# An antibody Fv against an acetyltransferase, side chain by side chain

The target is an acetyltransferase from the Rhizobium/Agrobacterium group: MFQAFDSRGGQPLGPEEFSMVQSLIRDYCRERMVDPSGGEAKEAARELLTWFQIGVTDQHRLRELLNSRN

The starting Fv, with heavy (H:) and light (L:) chains each numbered sequentially: VH: QVQLVQSGAEVKKPGASVKVSCKASGYTFTDDLMNWMRQAPGQGLEWMGWIYPFFALTKYADKFQGRVTFTLDTSISTAYMELSRLRSDDTAVYYCARINTGDNWALDYWGQGTLVTVSS VL: DVVMTQSPLSLPVTLGQPASISCRSSQSLLSRNGNTYLHWYLQKPGQSPQLLIYKVSNRFSGVPDRFSGSGSGTDFTLKISRVEAEDVGVYYCMQNPDLPITFGQGTKLEIK

A model of the two together, with the target as the first chain:
Amino acid sequence: MFQAFDSRGGQPLGPEEFSMVQSLIRDYCRERMVDPSGGEAKEAARELLTWFQIGVTDQHRLRELLNSRN
Amino acid sequence: QVQLVQSGAEVKKPGASVKVSCKASGYTFTDDLMNWMRQAPGQGLEWMGWIYPFFALTKYADKFQGRVTFTLDTSISTAYMELSRLRSDDTAVYYCARINTGDNWALDYWGQGTLVTVSS
Amino acid sequence: DVVMTQSPLSLPVTLGQPASISCRSSQSLLSRNGNTYLHWYLQKPGQSPQLLIYKVSNRFSGVPDRFSGSGSGTDFTLKISRVEAEDVGVYYCMQNPDLPITFGQGTKLEIK
Repeated sequence: MFQAFDSRGGQPLGPEEFSMVQSLIRDYCRERMVDPSGGEAKEAARELLTWFQIGVTDQHRLRELLNSRN
Repeated sequence: QVQLVQSGAEVKKPGASVKVSCKASGYTFTDDLMNWMRQAPGQGLEWMGWIYPFFALTKYADKFQGRVTFTLDTSISTAYMELSRLRSDDTAVYYCARINTGDNWALDYWGQGTLVTVSS
Repeated sequence: DVVMTQSPLSLPVTLGQPASISCRSSQSLLSRNGNTYLHWYLQKPGQSPQLLIYKVSNRFSGVPDRFSGSGSGTDFTLKISRVEAEDVGVYYCMQNPDLPITFGQGTKLEIK
């Protein structure tokens, strides 16, 4: 369970940014047939949020990074 | 109809922990943020944090970091808030409420509140 | 943290008369996408808070049209065109584009 996402620095995670992150992870899980509540989905979400936090905010680029994890 | 039903009142001694439950119905539990607030007697509302059930992602207000833990049981659409090392100034009504991420982004439905009394 | 300041903190009103509550934020609530995430709640005596207005001016389902919201940037207003007995309680403004989520101190509306 993720308890460590603390976004005091970096990119704000406002409503529209949050919705984009939601969509990216749901697409990832659907395309790879991954259980959204499982460990792979959680790790992918952690990586996605990390890239976002350091300034990668473009959805297309985030999708490319997410897909290249494996 | 969206409904959030919380567990009953608790009386605790200083140093103990309390775990409050919030059972959700009438919407897809994993789609929306579950928030926790508290309200000391005669005082205003204070946000404690949220959990996003889809990723089990948590955010805690700095004041509660290290003392509060949010958990879930998605099989019964229930969120939990556990507050440890209780002090007398933790006496409050504790609320769960959801933020509807697909629409209004407000705390649109609230639980009935759970009174936690901390006294020696 | 974004500080939300309400005025007045106590609001006695005669039944049938208008009421107005101000909320001011310490920084702009306009998000990068053009939305303003400022919301209003009413807590009636002995009850949980309930949503009245979301995103400045949108009435939530079931809220009477005598309630309206307005404002932009850092300055927001909730208006009740004709106060009814059921409107008694404490009104809170809230912002949530920035964490931590913060509320105003509350405005207690009473019938005088």

Every structure and every change in binding described here is a prediction, not a measurement.

## Around the target helix from Pro15 to Gln22

Q: Is the H:Y52L design predicted to be an improvement on the starting Fv?

A: No, a step backward. H:Tyr52, in CDR-H2, rests against Phe18 and Gln22 of the target, whose residues carry no prefix, and hydrogen-bonds to Gln22. The leucine design cannot be placed reliably on the target, so its contacts are unknown. Leucine has neither a flat ring nor a hydroxyl, and either loss could matter.

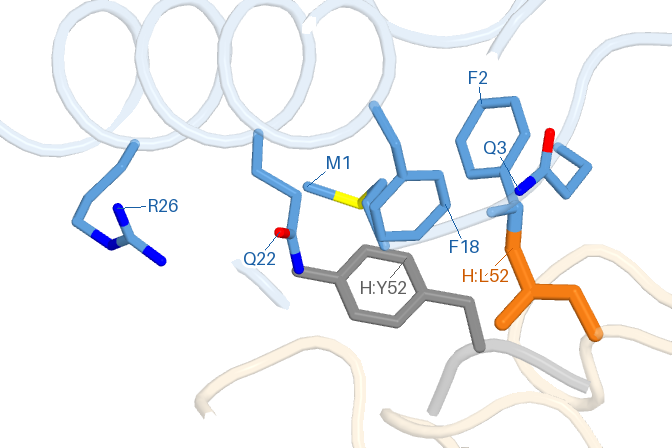
H:Y52L near Phe18, Gln22 and Arg26, with the old side chain gray, the new one orange and target residues blue. These views use one predicted model apiece and draw its polar contacts as dashes; a bond that most other predictions lack is treated as absent in the text.

Q: Does pairing L:R32T with L:Y37P improve predicted binding, or is it a liability?

A: It's a liability. In CDR-L1, L:Arg32 only grazes Glu17, whereas L:Tyr37 lies against Pro15 and hydrogen-bonds to Glu16. No dependable model of the new complex emerges. Proline cannot supply that hydrogen bond and may distort the backbone, but its effect cannot be separated from the threonine's.

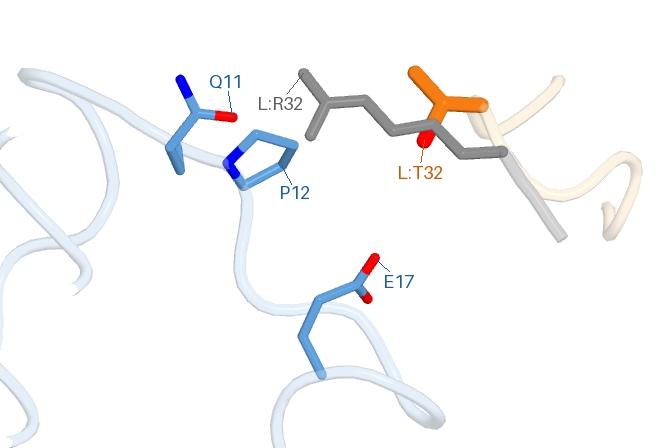
L:R32T beside target Gln11, Pro12 and Glu17.

Q: Suppose someone swaps in H:T101N and L:Y37H. Would that be an upgrade for modelled binding?

A: No, a downgrade. H:Thr101, in CDR-H3, touches Phe18 and hydrogen-bonds to Gln22, combining nonpolar and polar contact much as L:Tyr37 does. Asparagine and histidine can also form hydrogen bonds, but their shape and reach may suit these sites less well. The new binding geometry is too uncertain to tell.

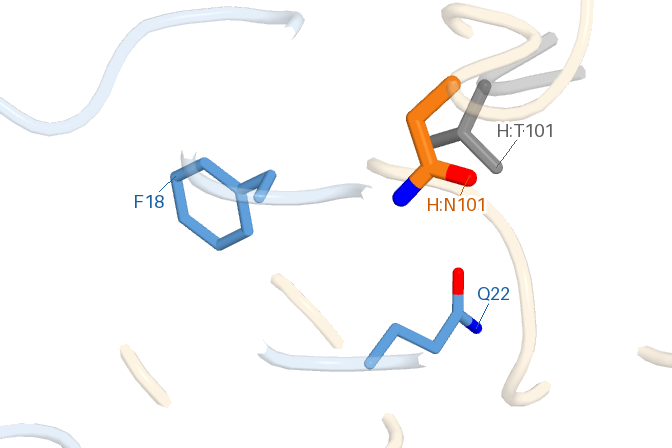
H:T101N with target Phe18 and Gln22.

Q: What's the computed binding outcome of H:D31N with H:Y52F?

A: A reduction. H:Asp31, in CDR-H1, forms a salt bridge with Arg26 and uses its backbone to hydrogen-bond to Gln22. Asparagine removes the charge, while phenylalanine removes the hydroxyl that H:Tyr52 offers Gln22. Both replacements roughly preserve shape, which suggests a polar cost, although there is no trustworthy structure to confirm it.

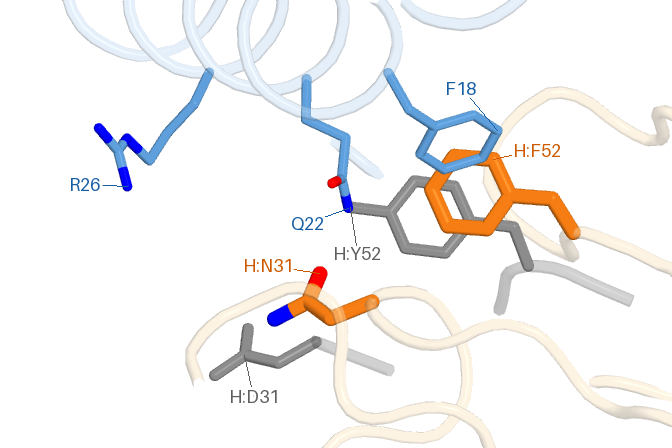
H:Y52F and H:D31N alongside target Phe18, Gln22 and Arg26.

Q: Is H:W105F predicted to improve on the best design so far, still the starting Fv?

A: No, a step backward. The broad indole of H:Trp105, in CDR-H3, covers Pro15 and Phe18. The smaller phenylalanine ring may be unable to span that nonpolar patch, but where this design sits remains unresolved.

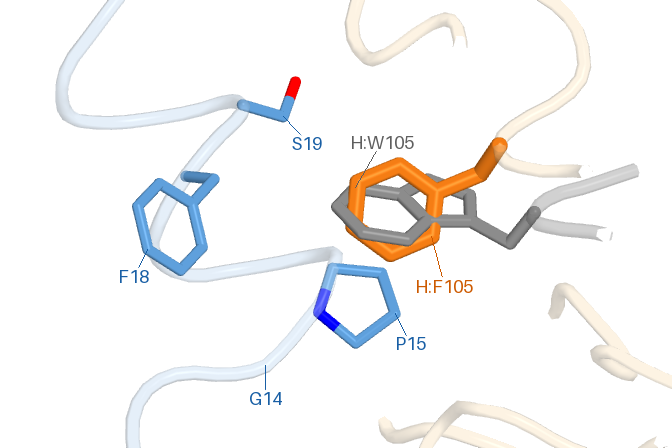
H:W105F among target Gly14, Pro15, Phe18 and Ser19.

Q: Does L:N35F improve expected binding, or is it a liability?

A: It's a liability. L:Asn35 makes only glancing contact with Glu16, and the new design has no reliable placement, so the contacts do not explain the result. A bulky nonpolar ring may simply be a poor neighbour for a carboxylate.

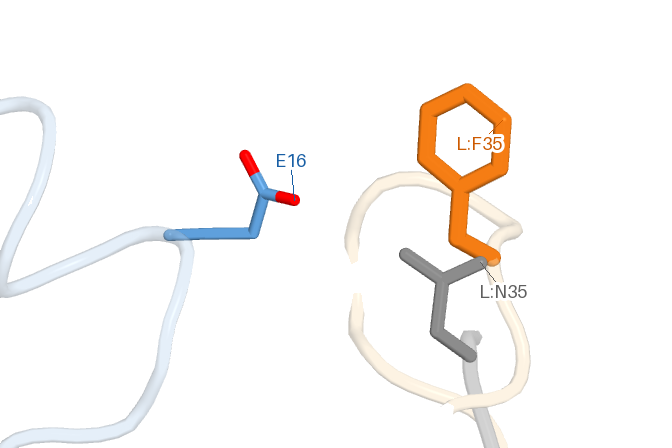
L:N35F next to target Glu16.

## Along CDR-H2, and across to L:32

Q: Suppose someone swaps in H:T58I and L:R32N. Would that be an upgrade for predicted binding?

A: No, more of a wash. H:Thr58 brushes Ala4 and Phe5, and isoleucine brushes only Ala4. L:Asn32 gives up the arginine's faint touch on Glu17 and finds no stable partner. Little contact is lost or gained, and the starting Fv stays in place.

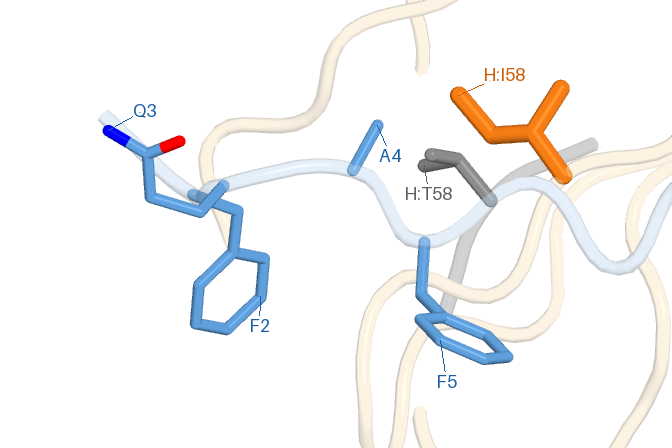
H:T58I beside target Phe2, Gln3, Ala4 and Phe5.

Q: What's the modelled binding outcome of H:Y52F with H:L57I?

A: A reduction. H:Leu57 nestles against Phe5 and Leu49, and isoleucine, which branches closer to the backbone, may fit them differently. The new contacts cannot be established. Both designs containing H:Y52F fare worse, which casts suspicion on the missing hydroxyl, but neither tests that replacement alone.

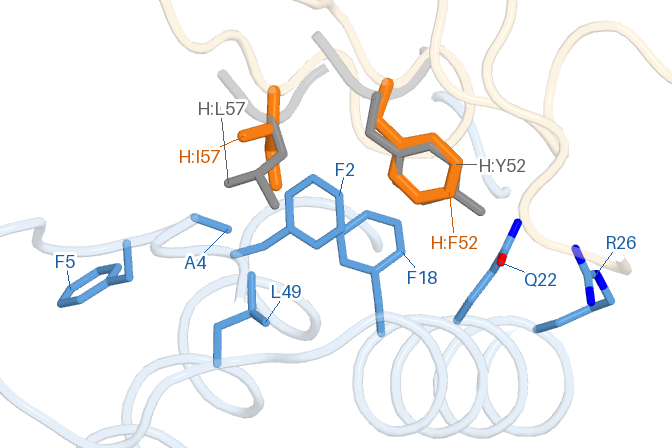
H:Y52F and H:L57I with target Phe5, Phe18, Gln22 and Leu49.

Q: Is the design with H:L57F and L:R32G predicted to be an improvement on the best design so far?

A: No, roughly equal. H:Phe57 keeps the leucine's contacts with Phe5 and Leu49 and also reaches Ser7, Leu13 and Phe18. L:Gly32 has no lasting contact with the target. The wider footprint brings no clear benefit, for reasons the contacts do not reveal, and neither replacement is kept.

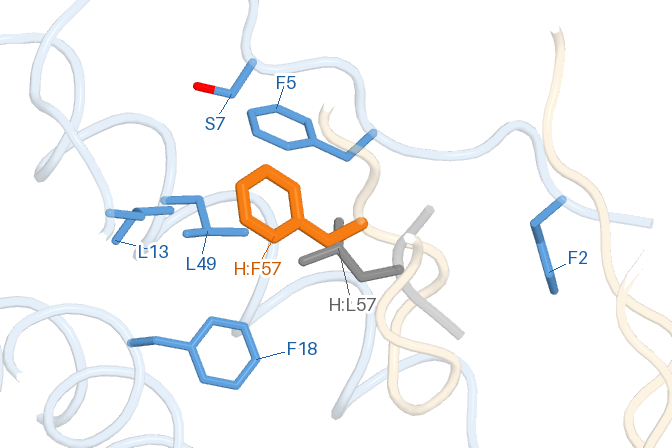
H:L57F amid target Phe5, Ser7, Leu13, Phe18 and Leu49.

Q: Does combining H:F55V with L:R32N improve computed binding, or is it a liability?

A: It improves computed binding, and both replacements carry forward. H:Phe55 leans on Ala45, whereas valine meets Arg46, and neighbouring H:Phe54 now gains Ala41 and Ala45. L:Asn32 again has no steady partner. Meanwhile H:Asp31 loses its salt bridge to Arg26, and H:Tyr52 stops pressing against Gln22.

The smaller valine may let CDR-H2 settle better against the helix bearing Ala45. Still, neither replacement is tested alone, so the credit belongs to the pair.

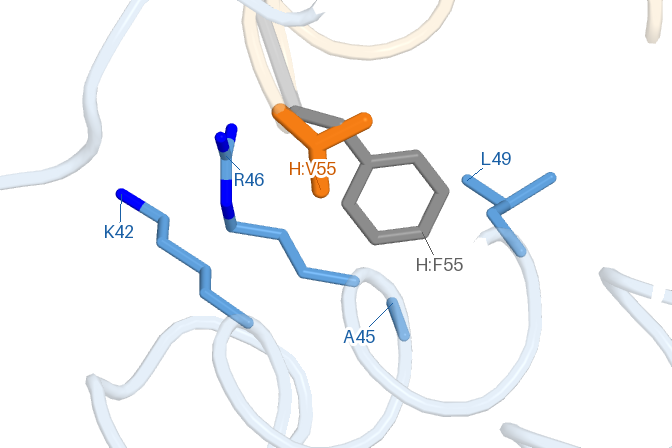
H:F55V near target Lys42, Ala45, Arg46 and Leu49, with the old binder laid onto the new pose.

Q: Suppose someone now adds H:F54Y. Would that be an upgrade for expected binding?

A: Yes, an upgrade, and it is kept. H:Phe54 lies along Ala41, Lys42 and Ala45. Tyrosine retains Lys42 and Ala45, exchanges Ala41 for Ile25 and Pro36, and hydrogen-bonds to the backbone of Pro36. The added hydroxyl probably anchors the ring to the carbonyl of that loop residue.

Further away, H:Ala56 meets Ala4, L:Ser31 meets Glu16, and the backbone of L:Asn32 hydrogen-bonds to Glu16, suggesting that the whole Fv sits a little differently.

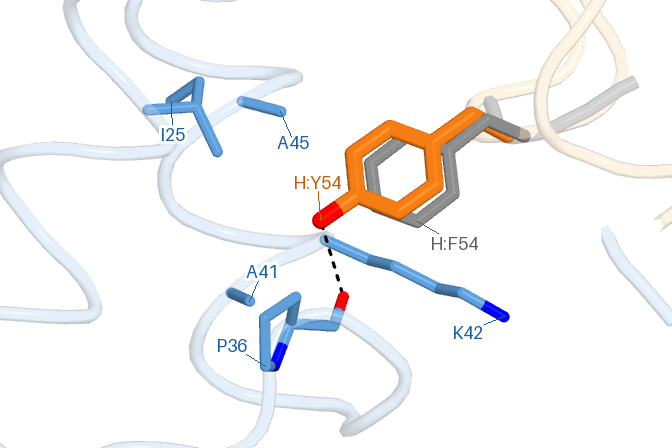
H:F54Y among target Ile25, Pro36, Ala41, Lys42 and Ala45.

## The light-chain loops alongside CDR-H2

Q: What's the predicted binding outcome of H:Y54Q with L:Y37I?

A: A large reduction. Glutamine removes the ring that H:Tyr54 sets among Ile25, Pro36, Lys42 and Ala45, and isoleucine removes the ring that L:Tyr37 lays on Pro15. The resulting complex cannot be modelled with confidence. Lost aromatic packing is a plausible cause, though each site's share is unknown. Both tyrosines stay.

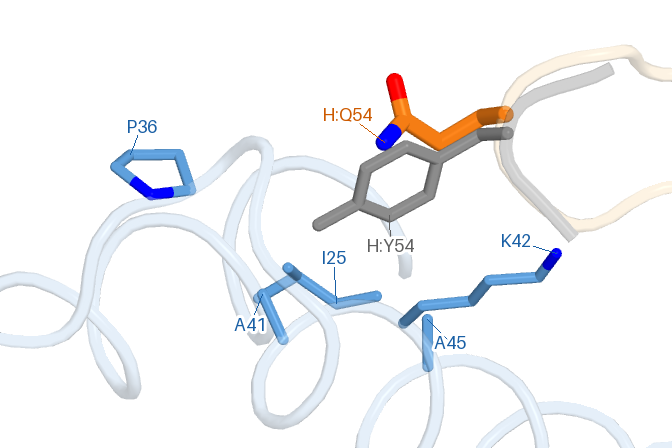
H:Y54Q with target Ile25, Pro36, Lys42 and Ala45.

Q: Is the design with H:T58S and L:N32K predicted to improve on the best design so far?

A: No, roughly equal. By now H:Thr58 hydrogen-bonds to the backbone of Phe5, while serine only skims Phe5 and Asp6. L:Lys32 trades the asparagine's contacts with Glu16 for a salt bridge to Glu17. L:Asn33 gains a hydrogen bond to Glu16, but H:Ala56 parts from Ala4 and H:Lys59 from Leu13. Gains and losses appear to cancel, and the pair is not carried forward.

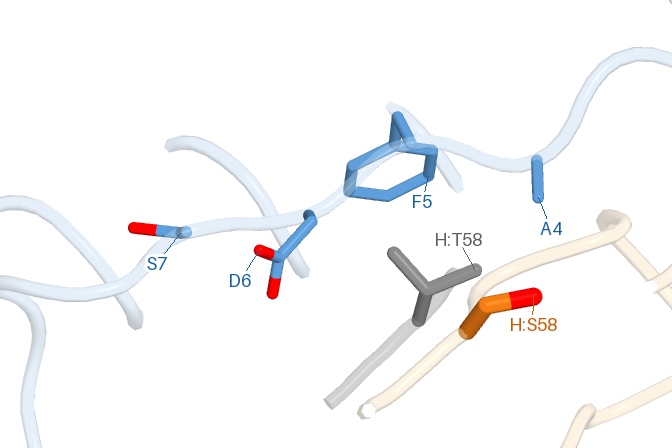
H:T58S beside target Ala4, Phe5, Asp6 and Ser7.

Q: Does L:N33Q with L:P97L improve modelled binding, or is it a liability?

A: It improves modelled binding, and both replacements are kept. Their own contacts hardly change. L:Gln33, like the asparagine, rests against Glu16 and hydrogen-bonds to it through the backbone. L:Leu97 in CDR-L3, like the proline, only just reaches Gly14 and Pro15.

The difference shows among the neighbours. L:Asn35 and L:Tyr37 gain hydrogen bonds to Glu16, and the tyrosine also presses against it, while L:Asn32 lets go. A better arrangement of donors around the carboxylate may explain the gain, but either replacement could be responsible.

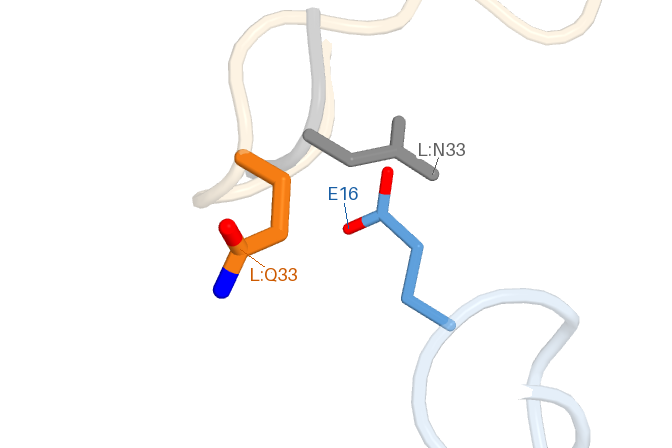
L:N33Q next to target Glu16.

Q: Suppose someone swaps in H:Y54D and L:S31T. Would that be an upgrade for computed binding?

A: No, a large downgrade, and the pair is dropped. H:Asp54 merely grazes Pro36 and Lys42, losing the tyrosine's close fit with Ile25, Lys42 and Ala45 and its hydrogen bond to Pro36. L:Thr31 keeps the serine's hydrogen bond to Glu16 and adds packing there, and L:Leu97 settles against Pro15. The replacements are not separated, but the lost contacts point to aspartate, which seems too short and too polar for this site, even with Lys42 nearby.

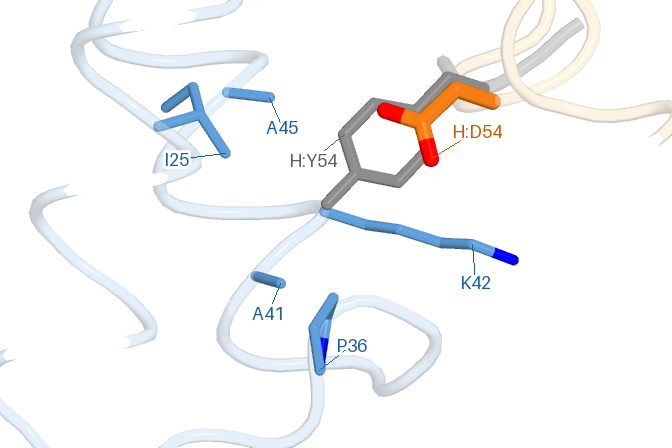
H:Y54D among target Ile25, Pro36, Ala41, Lys42 and Ala45.

## The whole interface

The best design overall carries H:F54Y, H:F55V, L:R32N, L:N33Q and L:P97L. It is predicted to bind far better than the starting Fv, and its interface is modelled with confidence.

Its sequence: VH: QVQLVQSGAEVKKPGASVKVSCKASGYTFTDDLMNWMRQAPGQGLEWMGWIYPYVALTKYADKFQGRVTFTLDTSISTAYMELSRLRSDDTAVYYCARINTGDNWALDYWGQGTLVTVSS VL: DVVMTQSPLSLPVTLGQPASISCRSSQSLLSNQGNTYLHWYLQKPGQSPQLLIYKVSNRFSGVPDRFSGSGSGTDFTLKISRVEAEDVGVYYCMQNLDLPITFGQGTKLEIK

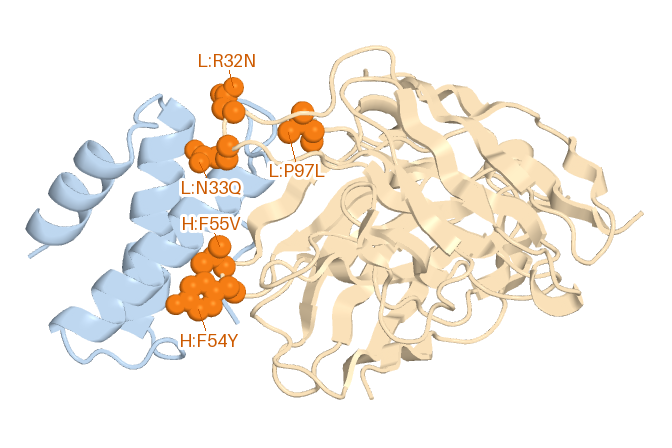
The whole final complex, with the target pale blue, the binder pale orange and side chains that differ from the start as orange spheres.

The predictions favor a largely aromatic cradle for Phe18, built from H:Leu33, H:Trp50, H:Tyr52, H:Thr101 and H:Trp105, with hydrogen bonds to Gln22 from H:Thr101 and the backbone of H:Asp31. The clearest single preference is tyrosine at H:54, whose ring fits among Ile25, Lys42 and Ala45 while its hydroxyl reaches the Pro36 backbone. Beside it, a compact H:Val55 meets Arg46, nonpolar H:Leu57 meets Phe5 and Leu49, and H:Ala56 and H:Thr58 pair with the backbone of Phe5.

On the light chain, they favor hydrogen-bond donors around Glu16, supplied by L:Ser31, L:Asn35, L:Tyr37 and the backbone of L:Gln33, with the tyrosine ring over Pro15. Position L:32 appears to tolerate varied side chains.

They argue against shrinking H:Tyr52 or H:Trp105 and against a bulky nonpolar ring at L:35. On the evidence of paired replacements, they also discourage giving up L:Tyr37 or putting a smaller polar or acidic side chain at H:54.